Engineer: The target is a cupin domain-containing protein from Enterobacterales.

Target sequence: MKINNLEAMYKGWFVGDFIPSIYSTSDIEIAVKYYDCGDYEESHTHKIATELTVIIEGEAKMNDTIFRKGDIITLLPGDETDFYALSKVTTVVVKYPSVKNDKYISEK

Starting nanobody, numbered sequentially: QVQLAESGGGLVQAGGSLRLSCAASGRISSNYTMGWFRQAPGKERDFVAGIPWSTGKTYYADSVKGRFTITRDNYKNTLYLQMDSLKPEDTAVYYCKGSESDGSGFHSDYVWGQGTLVTVSS

Structure prediction before any mutation:
């Protein structure tokens, strides 16, 4: 049995084609994300990967729509969203495939 | 090393208005967001309103929508909260918060002001 901690991971990413990771693969990336109320991520997009965001706890606003526990938001390649935490929020993020340098910040 | 200073709190009768200010000093990045929180006696600190620095989009708690307006002045690096139609339930210490988060929950840069008391009498 091996034990690790998310604190040692880069921005909650623990599976994927990067370092550090618990399991290195190009097939998929997985993260657990924690936000305090009022936390924000700028609008972004991916050109290759599909991104799934699962709301585990709390409420978040993405593209002016409020999502809650149990919601799964799919961003296809080229889709954009920002993210604003309306409460404490926990998410699981899955991206596939794991592609380096595929995140592009949208300008307003 | 952002520092925050609130002002504008006071005593006001129900139905009245107040404007809170929060002056920010230091460097503000594009991922930085500012907001107002409040803490009533015996309660946890609750979200009121927020505004990401880069986009200027506004976010409100349901309890204050239509009554409170958050704005920013990028020239003065100052955050404002216009509070209209105040109710006794709005009585709290109001805090300005600045934050930059990477979504990890372990490496977040949060700054709180000292708080300013708002008392709404019935």
């Amino acid at each position: 049995m091996k034990i690790n901690n998310l604190e040692a991971m880069y921005k909650g990413w623990f599976v994927g084609d990067f370092i550090p990771s618990i399991y290195s693969t190009s097939d998929i990336e997985i993260a657990v994300k924690y936000y305090d109320c009022g936390d924000y991520e700028e609008s972004h997009t991916h050109k290759i990967a599909t991104e799934l965001t699962v709301i585990i706890e709390g409420e978040a606003k993405m593209n002016d729509t409020i999502f809650r526990k149990g919601d799964i938001i799919t961003l296809l390649p080229g889709d954009e969203t920002d993210f604003y935490a309306l409460s404490k929020v926990t998410t699981v993020v899955v991206k596939y495939p794991s592609v380096k340098n595929d995140k592009y910040i949208s300008e307003k | 090393q952002v520092q925050l200073a609130e002002s504008g709190g006071g005593l006001v009768q129900a139905g009245g208005s107040l404007r809170l200010s929060c002056a920010a000093s230091g460097r503000i990045s594009s991922n930085y967001t500012m907001g107002w929180f409040r803490q009533a006696p015996g309660k946890e600190r609750d979200f009121v309103a927020g505004i990401p620095w880069s986009t200027g989009k506004t976010y409100y708690a349901d309890s204050v929508k239509g009554r409170f307006t958050i704005t920013r002045d990028n020239y003065k690096n100052t955050l404002y909260l216009q509070m209209d139609s105040l109710k006794p339930e709005d009585t709290a210490v109001y805090y300005c918060k600045g934050s930059e988060s990477d979504g990890s929950g372990f490496h977040s840069d949060y700054v709180w002001g000292q708080g300013t008391l708002v008392t709404v009498s019935s």

All structures and binding changes here are computed predictions, not measurements.

Binder H107, in CDR3, only grazes target E7. Would H107N likely compromise the binder's hold?

Analyst: Unlikely; the hold would probably tighten. N107 has no lasting target contact, so the contacts don't explain the gain. This variant becomes the parent.

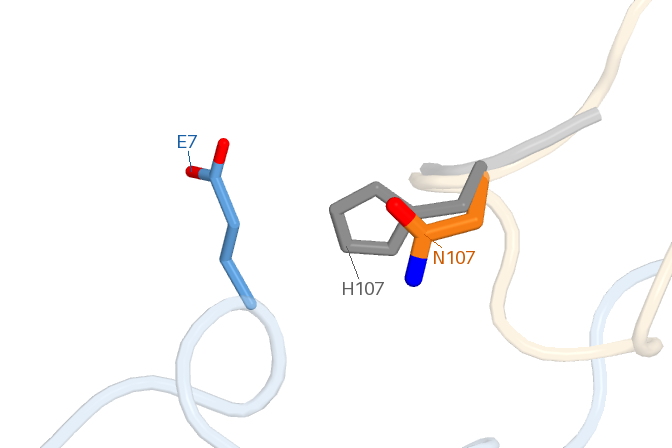
H107N near target E7, with the old side chain gray, the new one orange and target residues blue. The close-ups each come from a single predicted structure, whose polar contacts are dashed; the discussion ignores those that don't recur across predictions.

Engineer: G105 in CDR3 brushes target Y34. Does G105A retain, exceed or fall short of the parent's predicted binding?

Analyst: It falls short. A105 forms a backbone hydrogen bond with Y34, and binder D102 gains one to target K33. But binder K57 loses its salt bridge to target D64, and binder S104 leaves target K11. The loop may need glycine's flexibility.

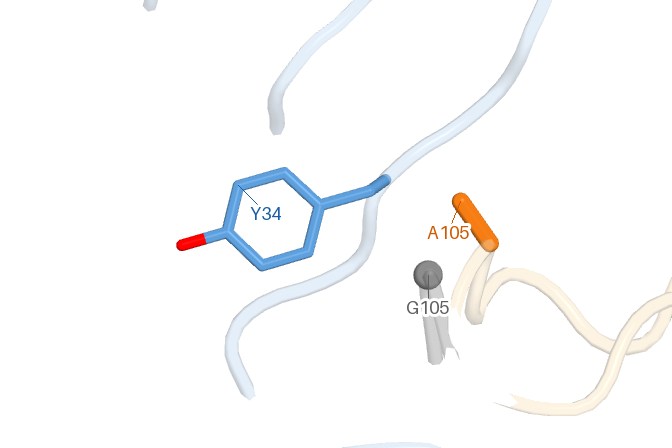
G105A beside target Y34.

Engineer: K97 in CDR3 forms a salt bridge with target D36 and hydrogen-bonds to the backbone of target C37. Is K97H predicted to bind better, worse or the same?

Analyst: Far worse, with no reliable placement on the target. Histidine is shorter and mostly uncharged, so it probably cannot replace lysine's ammonium group.

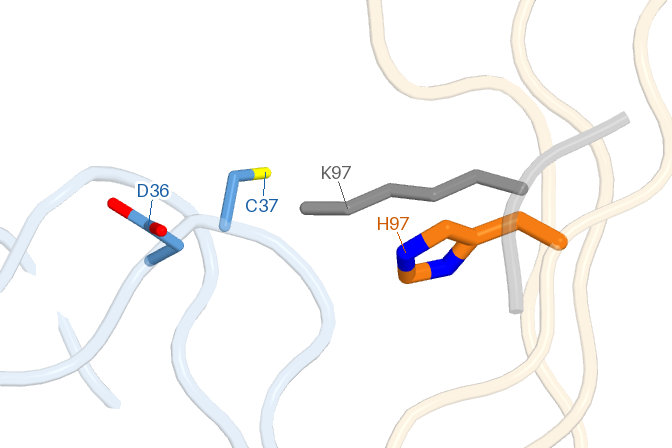
K97H with target D36 and C37.

Engineer: Y110 in CDR3 rests against target D36 and D39, hydrogen-bonding to D39. Would Y110R likely weaken the hold?

Analyst: Yes, it probably would. R110 forms salt bridges with these aspartates and still lies against D36, but no longer packs against D39. The ring's fit may matter more than added charge pairing.

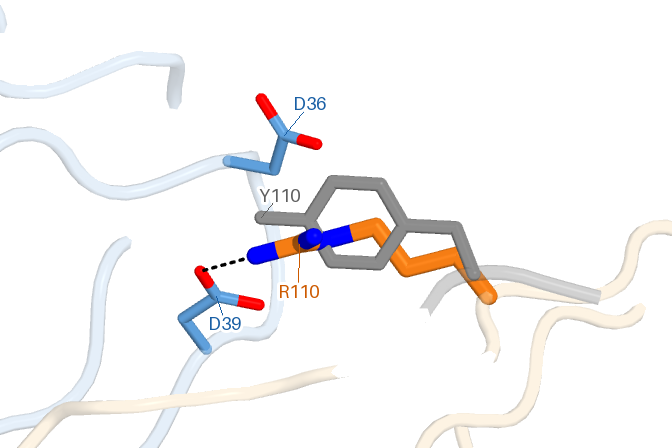
Y110R with target D36 and D39.

Engineer: K57 in CDR2 makes salt bridges with target D64 and D82. How does K57V compare with the parent's predicted binding?

Analyst: It falls far short, and no trustworthy pose emerges. Short, nonpolar valine presumably leaves this acidic patch without a partner.

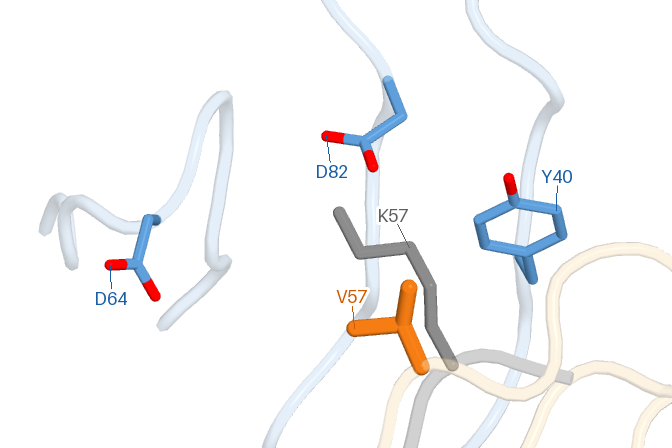
K57V with target Y40, D64 and D82.

Engineer: T33 in CDR1 sits against target Y40. Is T33A better, worse or the same in modelled binding?

Analyst: About the same. A33 only skims target G38 and Y40, while binder S54 loses a hydrogen bond to target E42 and binder T55 leaves Y40. Those contacts seem to contribute little. The parent keeps T33.

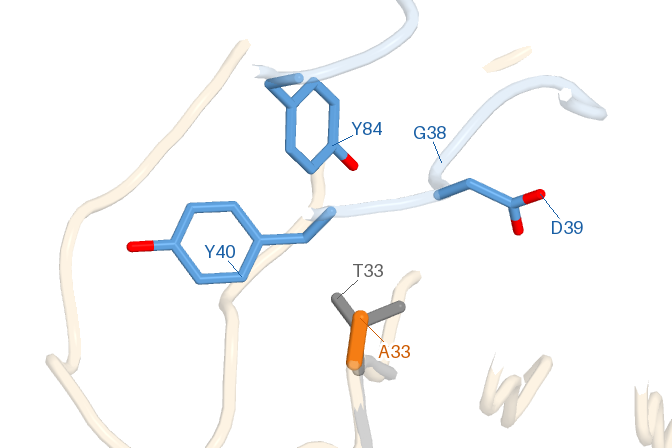
T33A among target G38, D39, Y40 and Y84.

Engineer: F106 in CDR3 lies against L6 and E7 on a target helix. Would F106K likely loosen the hold?

Analyst: Yes, a looser hold is expected. K106 contacts E7 and hydrogen-bonds to its backbone, but gives up L6. Binder G105 and Y110 gain hydrogen bonds to target Y34 and D36 respectively, while binder K97 loses its D36 salt bridge. Lysine is probably a poor replacement for a ring covering leucine.

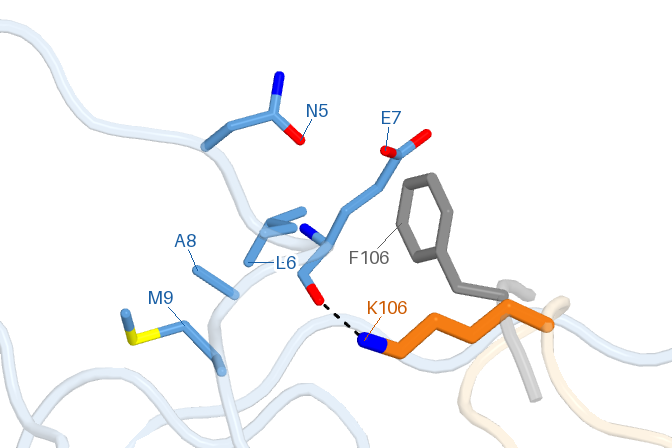
F106K beside target residues N5 through M9.

Engineer: S101 in CDR3 hydrogen-bonds to target D39. Does S101T match, exceed or trail the parent's predicted binding?

Analyst: It exceeds it. T101 packs against D39 in place of the hydrogen bond, and binder T55 leaves target Y40. The added methyl may improve the fit or steady the loop. The parent now carries H107N and S101T.

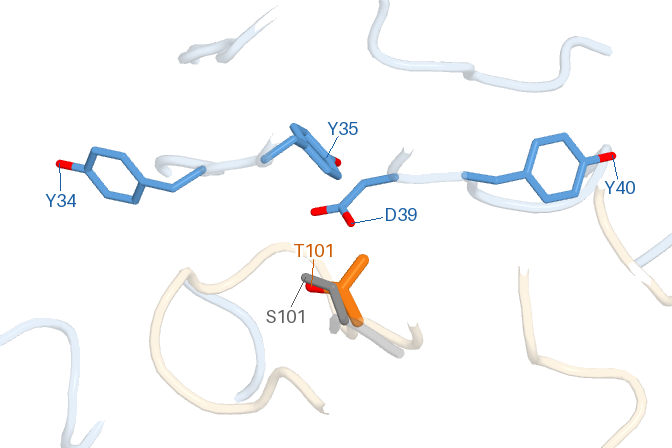
S101T with target Y34, Y35, D39 and Y40.

Engineer: Back to G105, with its faint contact to target Y34. Is G105L predicted to be better, worse or the same?

Analyst: Worse. L105 settles against Y34, but binder S104 leaves target K11 and binder F106 leaves target L6. As with alanine, a side chain here seems to disturb neighboring contacts.

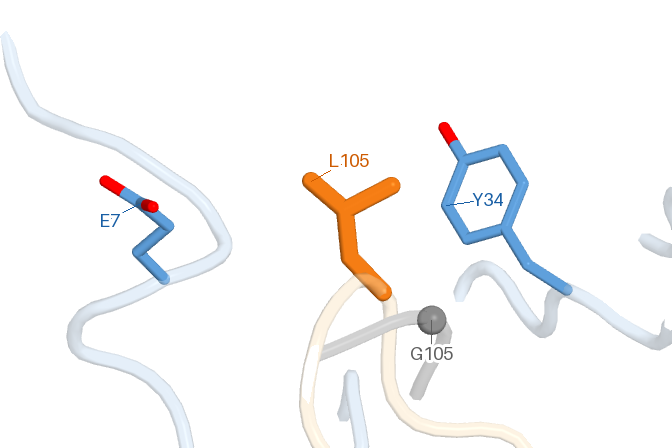
G105L with target E7 and Y34.

Engineer: Y59 in CDR2 leans on target K61 and Y84. Would Y59R likely compromise the hold?

Analyst: Yes, and the predicted loss is large, with no dependable pose. Arginine probably sacrifices aromatic packing while bringing positive charge close to K61.

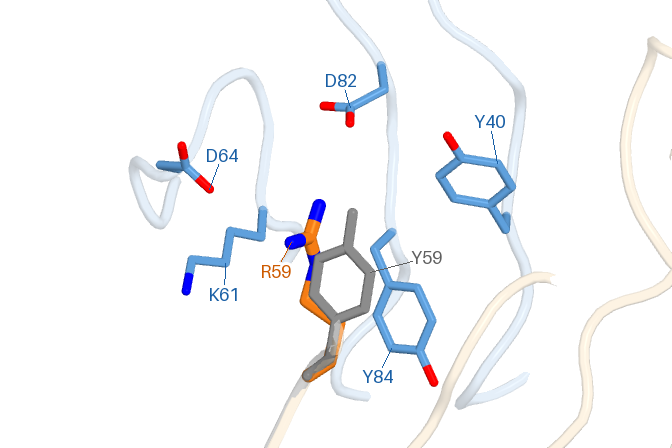
Y59R laid onto the parent's pose, with target Y40, K61, D64, D82 and Y84.

Engineer: F106 still covers target L6 and E7. Does F106R retain, exceed or fall short of the parent's expected binding?

Analyst: It falls short. R106 merely brushes target E7 and M9, and binder Y110 stops packing against target D39. Positive charge near E7 apparently doesn't make up for uncovering L6.

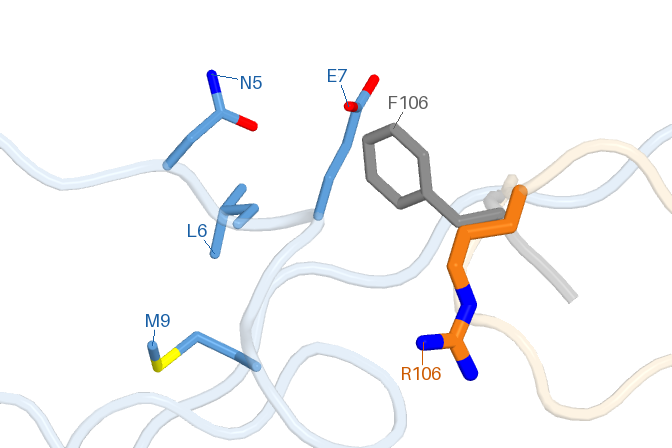
F106R with target N5, L6, E7 and M9.

Engineer: In this parent, K97 hydrogen-bonds to the backbone of target C37. Is K97I predicted to bind better, worse or the same?

Analyst: Far worse. The binder adopts a different pose, with I97 against target I19. Isoleucine's side chain cannot donate a hydrogen bond, which, alongside the histidine result, suggests that lysine anchors the original arrangement.

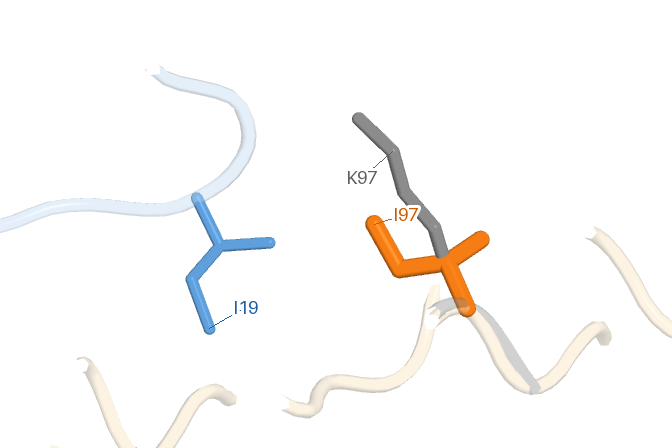
K97I with target I19, the old binder laid onto the new pose.

Engineer: E100 in CDR3 has no consistent target contact. Would E100R likely weaken the hold?

Analyst: Unlikely; a firmer hold is predicted. R100 has no consistent contact either, so direct interactions don't explain it. Reversing the charge might suit the acidic surface around target D36 and D39, but that is conjecture. E100R joins the parent.

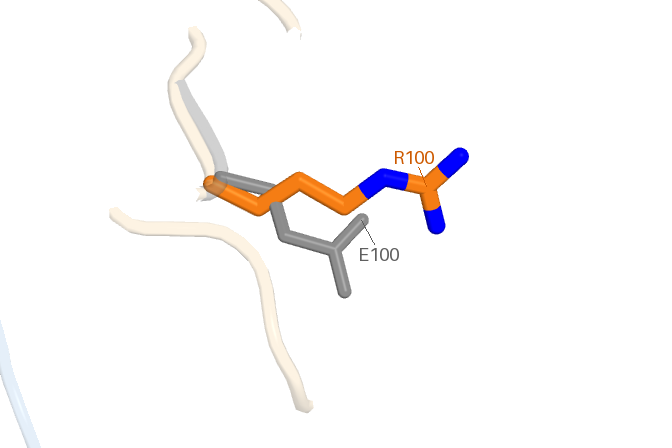
E100R, with no target residue close enough to be drawn.

Engineer: K57 now pairs only with target D82. How does K57V compare with this parent's predicted binding?

Analyst: It falls short, though less drastically than before. V57 keeps no stable target contact, again suggesting that the charge pairing matters.

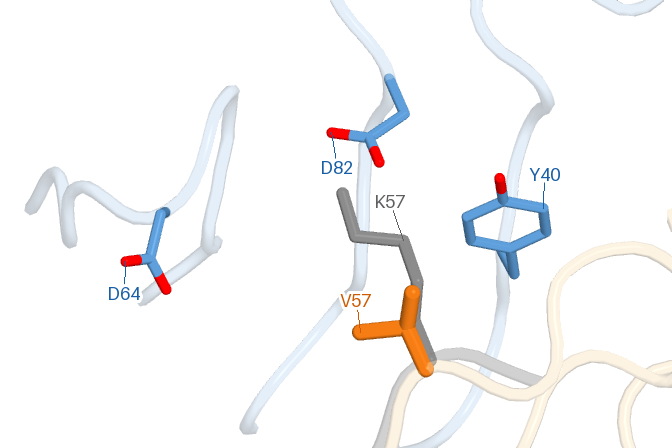
K57V near target Y40, D64 and D82.

Engineer: F106L puts a smaller nonpolar side chain where the ring meets target L6 and E7. Is predicted binding better, worse or the same?

Analyst: Worse. L106 keeps E7 but misses L6, although binder Y110 gains a hydrogen bond to target D36. Hydrophobicity alone seems insufficient without phenylalanine's reach.

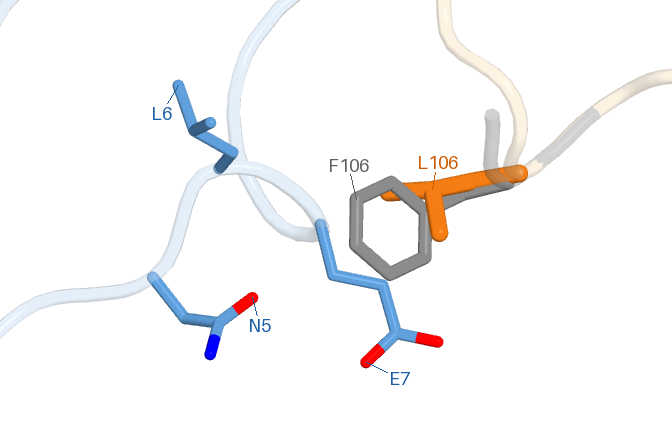
F106L with target N5, L6 and E7.

Engineer: With E100R in the parent and F106 against target L6 and E7, would F106R likely compromise the hold?

Analyst: Yes, severely, according to the prediction. R106 hydrogen-bonds to the E7 backbone but loses the ring's packing, and binder Y110 again stops packing against target D39. Every replacement tried here abandons L6, a plausible shared cause.

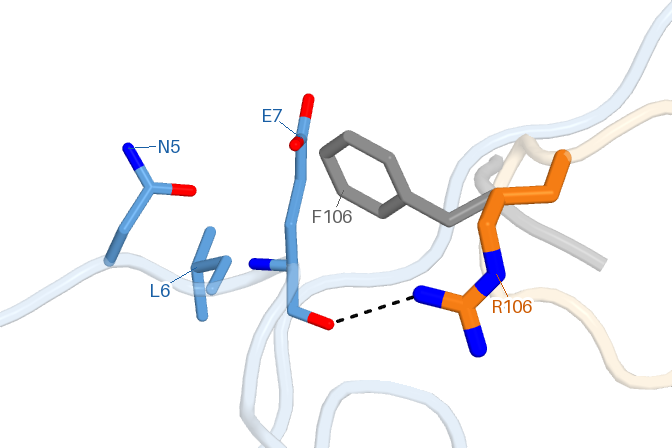
F106R beside target N5, L6 and E7.

Engineer: Which design is best overall?

Analyst: The one combining H107N, S101T and E100R. Its predicted binding is far better than the starting design's, with moderate confidence in the modelled interface.

Final sequence: QVQLAESGGGLVQAGGSLRLSCAASGRISSNYTMGWFRQAPGKERDFVAGIPWSTGKTYYADSVKGRFTITRDNYKNTLYLQMDSLKPEDTAVYYCKGSRTDGSGFNSDYVWGQGTLVTVSS

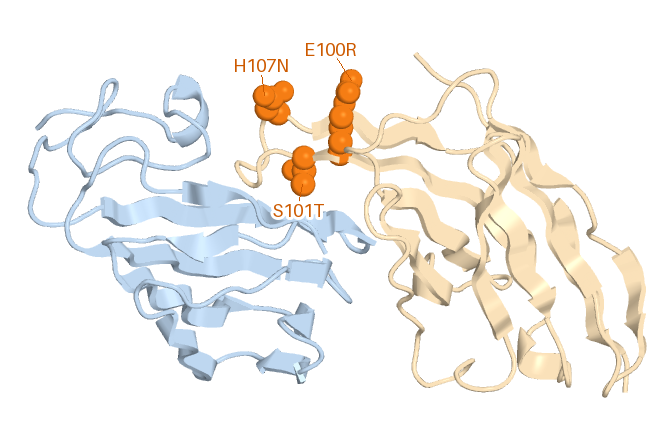
The final complex, with the target pale blue, the binder pale orange and side chains that differ from the start as orange spheres.

Engineer: What does this target want from a binder?

Analyst: The predictions favor lysine at binder position 97, reaching target D36 and the C37 backbone, and at 57, pairing with target D82. They also favor aromatic side chains: binder Y59 against target K61 and Y84, binder F106 across target L6 and E7, and binder Y110 over target D36 and D39. Framework residues F37 and F47 touch target C37, but their importance is untested.

Within CDR3, the preferences are glycine at 105 and threonine at 101, against target D39. N107 and R100 are favored without lasting contacts, and CDR1 position 33 tolerates alanine.

The changes to avoid are shortening or neutralizing those lysines, adding bulk at 105, shrinking F106, and trading the aromatic rings for positive charges, even beside acidic target residues.